# Nanobody substitutions against an HTH hxlR-type domain-containing protein

Target sequence: MPTLTATARRNEARETYNAFLATCPAHQLLARISDKWVSLVLSALSNGPMRYSDLSRKIAGASQKMLTQTLRTLERDGLVSREVTPSVPVRVDYALTELGASLMPVIRAVKDWSERNITSVLAARQSYDLGATSR

Starting nanobody (numbered sequentially, not by an antibody scheme): QVQLVESGGGLVQAGGSLRLSCAASGFTNSNYSFHWYRQAPGKEREWVAAIYYIGNITHYADSVKGRFTISRDNAKNTVYLQMNSLKPEDTAVYYCNVREERGGGISIQYWGQGTQVTVSA

All structures and binding effects here are computed, not measured.

## S33D, Y53R, R99P, I106F

Predicted outcome of these substitutions: they greatly destabilize the complex. No reliable binding mode emerges. Proline cannot supply the salt bridge from CDR3's R99 to target E83, and D33 may repel target E98, but neither effect is isolated.

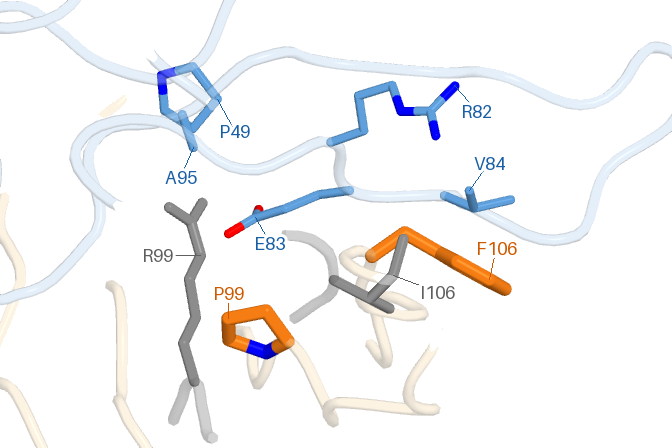
R99P and I106F near target P49, R82 and E83, with old side chains gray, new ones orange and target residues blue. Only one of the repeated predictions is pictured each time, with dashes for its possible hydrogen bonds; only those that persist from model to model count as bonds in the text.

## S33T, Y52H, I54P, E101W

This candidate seems to diminish predicted affinity sharply. Its placement is uncertain. All four original residues touch target E98, and proline lacks the backbone NH that I54 probably donates to it.

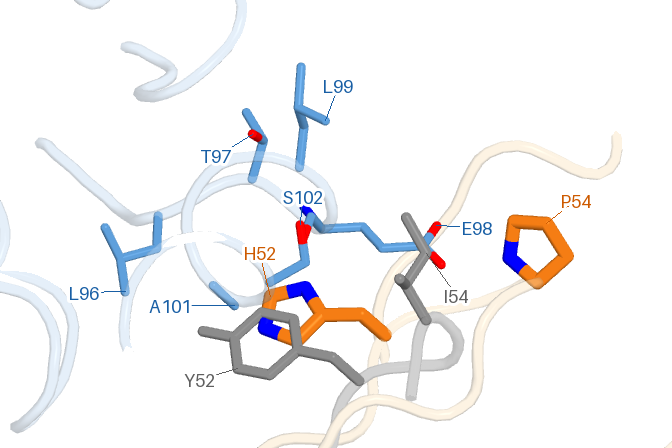
Y52H and I54P near target E98, A101 and S102.

## Y53F, E101D, I106F, S107T

Note: this set is expected to leave the complex about as stable. The baseline stays. F53 and D101 preserve their hydrogen bonds to target E98. F106 makes no lasting contact, and binder positions 105 and 107 lose their bonds to the target's S81–R82 strand segment, apparently at little net cost.

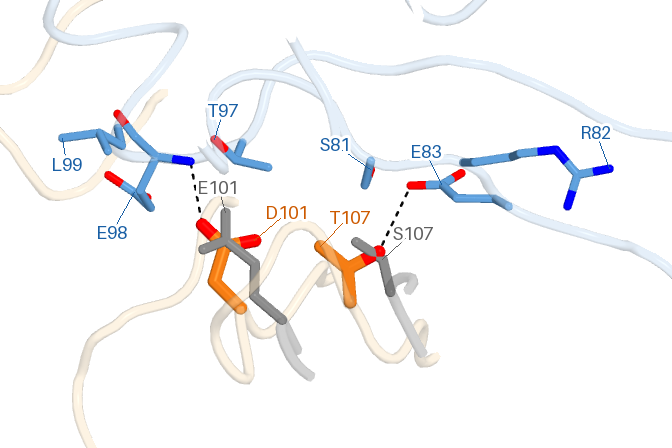
E101D and S107T near target S81, R82 and E98.

## Y32D, S33G, G105N, S107F

Predicted outcome: a greatly destabilized complex. The model cannot place this candidate reliably. The substitutions alter two CDR1 residues beside target E98 and two CDR3 residues that pair with target R82's backbone, so the cause is unresolved.

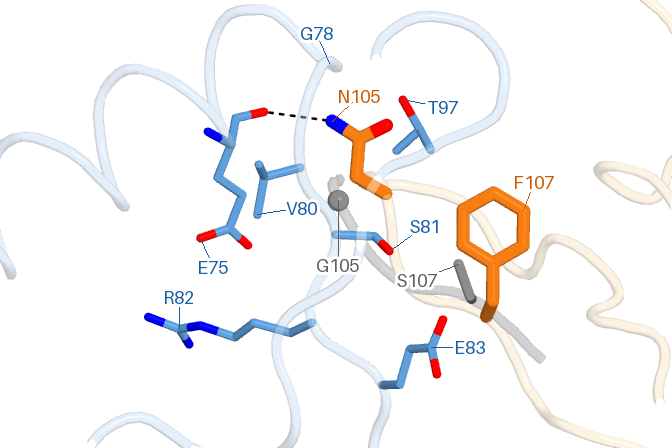
G105N and S107F near target S81, R82 and E83.

## Y52K, I54V, G105E, I106V

Together these seem to cut modelled affinity steeply. No dependable pose results. Losing CDR2's Y52 ring, which lies against target E98 and A101, may contribute, as may losing glycine's flexibility at binder position 105.

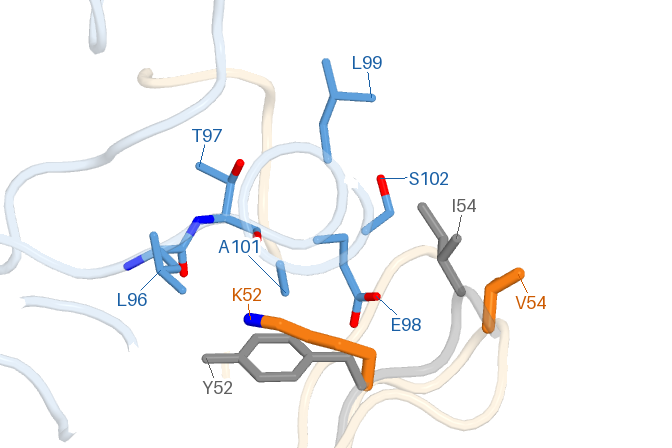
Y52K and I54V, laid onto the baseline pose, near target E98, A101 and S102.

## Y52N

Note: Y52N is expected to weaken the complex severely. This substitution alone leaves the binding mode uncertain. A small polar amide probably cannot cover the target helix at E98 and A101 as a ring does.

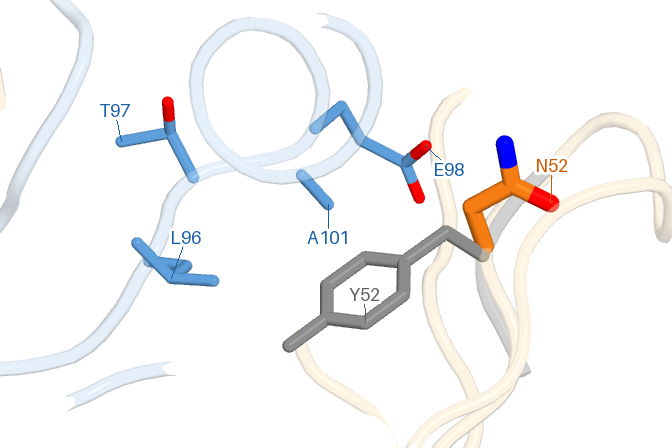
Y52N, laid onto the baseline pose, near target E98 and A101.

## E101Y

Predicted outcome of E101Y: it stabilizes the complex. This candidate becomes the baseline. In CDR3, glutamate's contacts with target T97 and E98 give way to a ring resting on target S81 and T97. Binder R99 now reaches target P49, and Q109 presses against target E83. The added packing may outweigh the losses, which include framework E44's salt bridge to target R91.

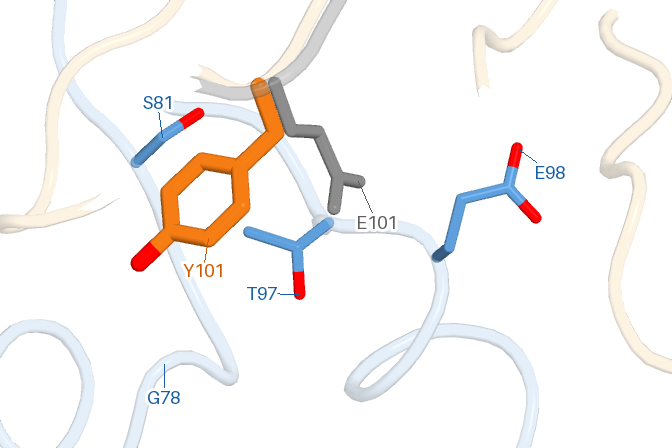
E101Y near target S81, T97 and E98.

## Y52F, I54E, G105P, S107T

This combination seems to diminish predicted affinity greatly. The nanobody finds no convincing position. E54 would bring an acid beside target E98, and P105 could distort the backbone pairing with target R82, though neither is tested alone.

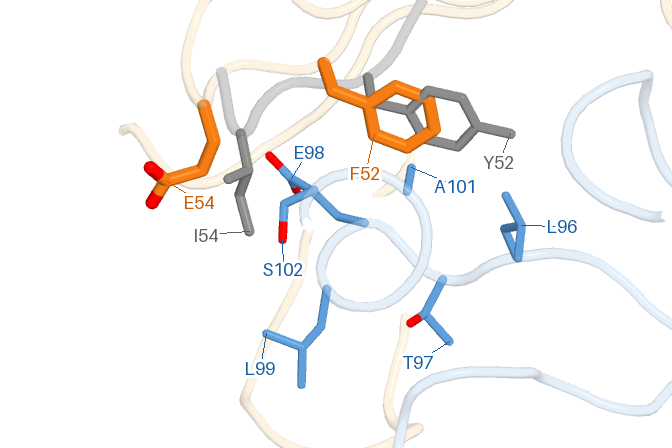
Y52F and I54E near target E98, A101 and S102.

## S33R, Y52F, I54F, R99N

Note: these substitutions are expected to weaken the complex substantially. Docking is again uncertain. Three change the binder surface around target E98, while neutral N99 cannot keep the salt bridge to target E83.

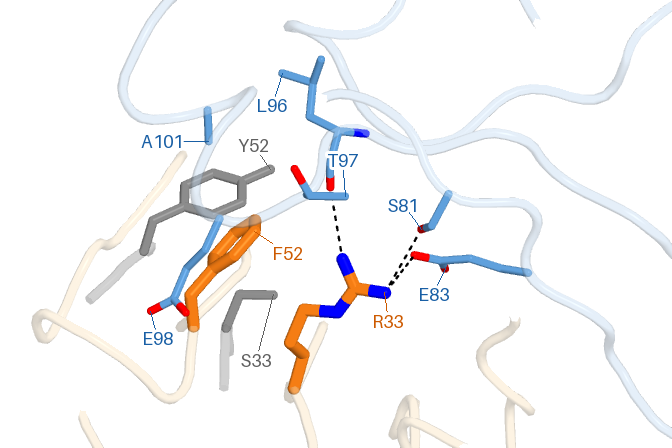
Y52F and S33R near target E83, T97 and E98.

## Y53R, R99Y, S107A, Q109R

Predicted outcome: a much less stable complex. R53 keeps its backbone bond to target E98, and A107 trades a bond to target S81 for backbone pairing with R82. Y99 lies on target P49 and A95, leaving R109 to form the E83 salt bridge, while framework W47 loses target P49. Relocating the positive charge may be a poor exchange, but it is not isolated.

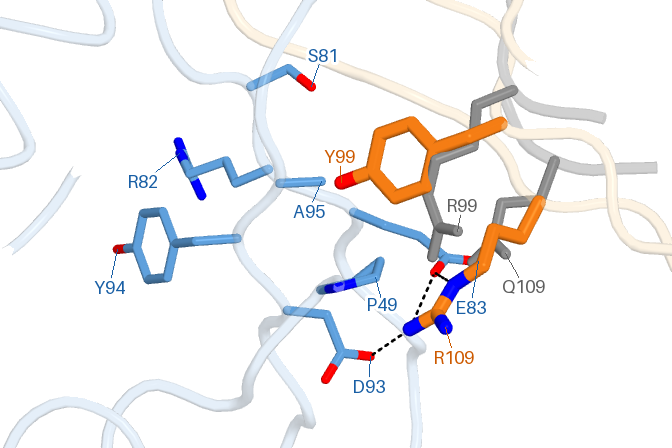
R99Y and Q109R near target P49, E83 and A95.

## Y52I

Y52I seems to lower computed affinity sharply. No trustworthy pose remains. Isoleucine is hydrophobic but branched, which suggests that the surface at target E98 and A101 calls for a particular shape.

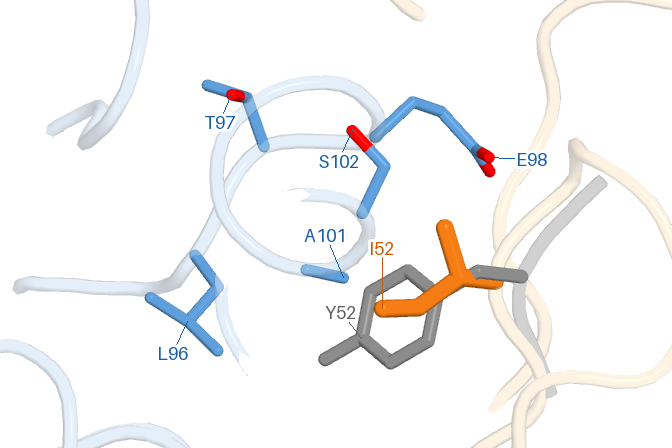
Y52I, laid onto the baseline pose, near target E98 and A101.

## S33Y, Y52W, I57L, H59Y

Note: this candidate is expected to form a far weaker complex. Its orientation is unresolved. Three side chains grow, possibly crowding the binder face that meets target S46, E98 and A101.

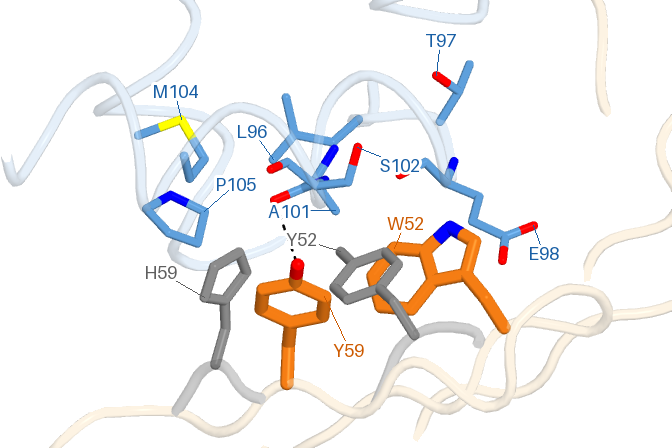
Y52W and H59Y near target E98, A101 and M104.

## Y52F

Predicted outcome of Y52F: it strongly destabilizes the complex. Removing just the hydroxyl leaves no reliable pose on this baseline. Y52 shows only packing against target E98 and A101, so the contacts do not explain the loss.

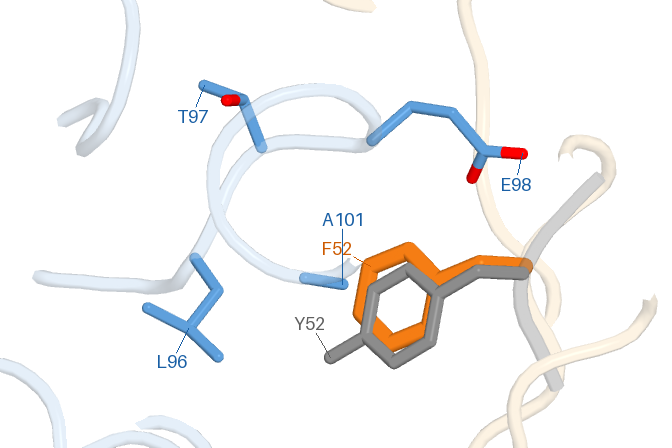
Y52F near target T97, E98 and A101.

## I54R

I54R seems to leave predicted affinity roughly intact. It is not carried forward. Arginine keeps the backbone bond to target E98, touches target L99 and hydrogen-bonds to S102. The main chain may matter more here than these additions.

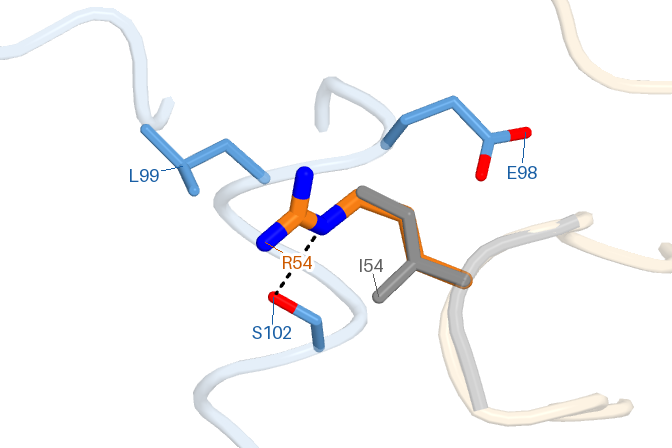
I54R near target E98, L99 and S102.

## S33R

Note: S33R is expected to weaken the complex greatly. Serine only grazes target E98, whereas arginine forms a salt bridge with target E83, bonds to L96's backbone and touches T97. However, binder Y101 loses target T97, Q109 its bond to E83, and I57 its contact with P105. The long side chain may displace its neighbors.

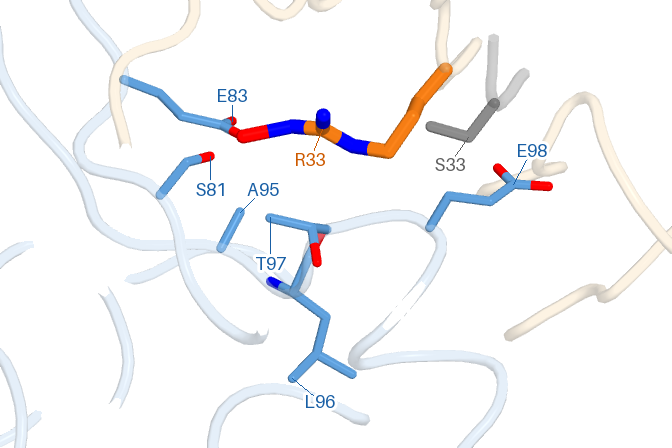
S33R near target E83, L96 and T97.

## Y52F, G55L, Y101E, Q109S

Predicted outcome of this set: a more stable complex. All four enter the baseline. F52 extends its contacts to target L96 and T97. Where glycine had no steady contact, L55 rests against target E98 and bonds to it through the backbone, as Y53 loses its own bond. The restored E101 hydrogen-bonds to target S81, and S109 holds target E83 with both backbone and side chain. Y52F alone was unfavorable, so its effect appears to depend on these partners.

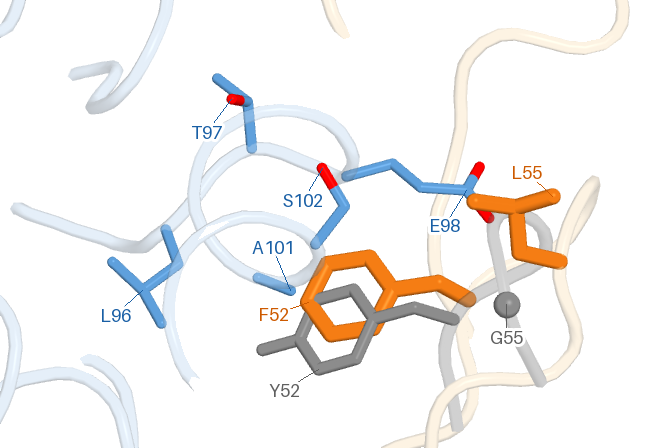
Y52F and G55L near target L96, T97, E98 and A101.

## L55A

L55A seems to diminish modelled affinity drastically. Alanine loses both the packing and the backbone bond to target E98, although binder Y53 regains its bond. Binder F52, E101 and S109 also lose contacts. Leucine's bulk probably helps seat CDR2 and, through it, the wider interface.

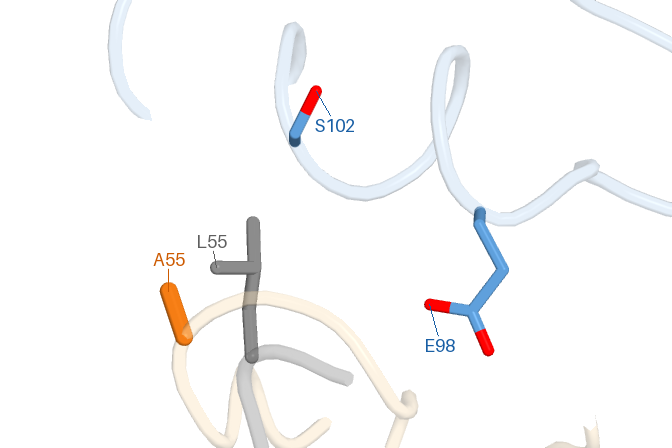
L55A near target E98 and S102.

## Y53N, H59Q, I106R, S107A

Note: these substitutions are expected to strengthen the complex. All are kept. N53 still only brushes target E98, and Q59 sits more loosely than histidine at target S46 and A101. R106 lies against target R82 despite their like charges. A107 keeps its backbone pairing with target R82 but loses the bond to S81, which binder R99 now engages through two hydrogen bonds. That exchange may help, but no single substitution can be credited.

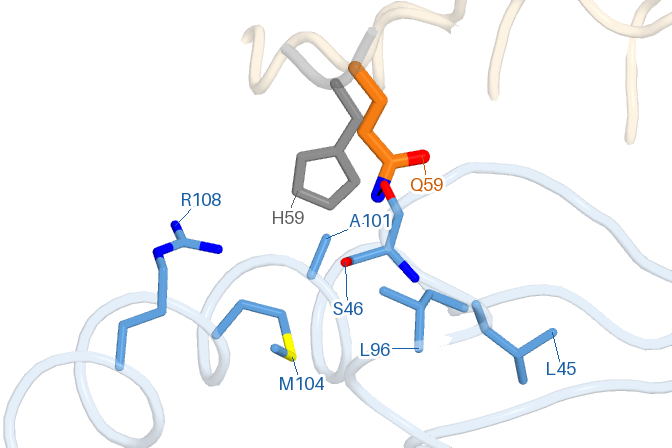
H59Q near target L45, S46, L96 and A101.

## What the predictions favor

The last baseline is the best design overall, with a confidently modelled interface and far better predicted binding than the start.

Final sequence: QVQLVESGGGLVQAGGSLRLSCAASGFTNSNYSFHWYRQAPGKEREWVAAIFNILNITQYADSVKGRFTISRDNAKNTVYLQMNSLKPEDTAVYYCNVREERGGGRAISYWGQGTQVTVSA

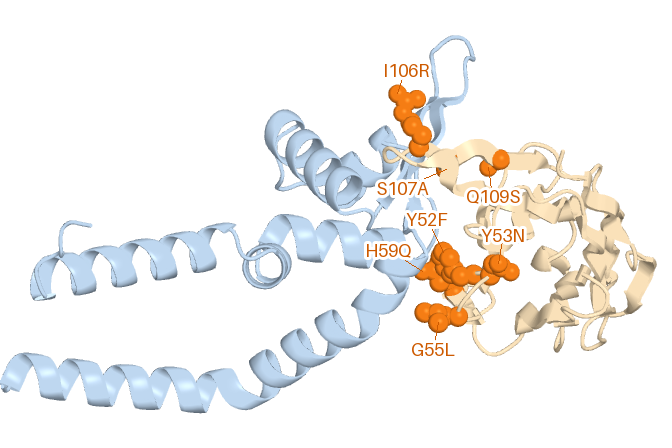
The whole final complex, target pale blue and binder pale orange, with side chains that differ from the start as orange spheres.

Against the target's E98–S102 helix, the predictions favor an aromatic ring at binder position 52, leucine at 55, and backbone bonds from 54 and 55 to target E98. Phenylalanine at 52 is favored only alongside other substitutions. Isoleucine at binder 57 covers target A101 and S102, while H35 and W47 meet the target loop at P49.

Along the target's S81–E83 strand, they favor arginine at binder 99 for the E83 salt bridge, serine at 109, and small residues at 105 and 107 pairing with target R82's backbone. Binder position 101 meets target S81 and T97 with either glutamate or tyrosine, depending on context.

They disfavor asparagine or isoleucine at binder 52, alanine in place of L55, and arginine at 33, where new polar contacts come at the expense of existing ones.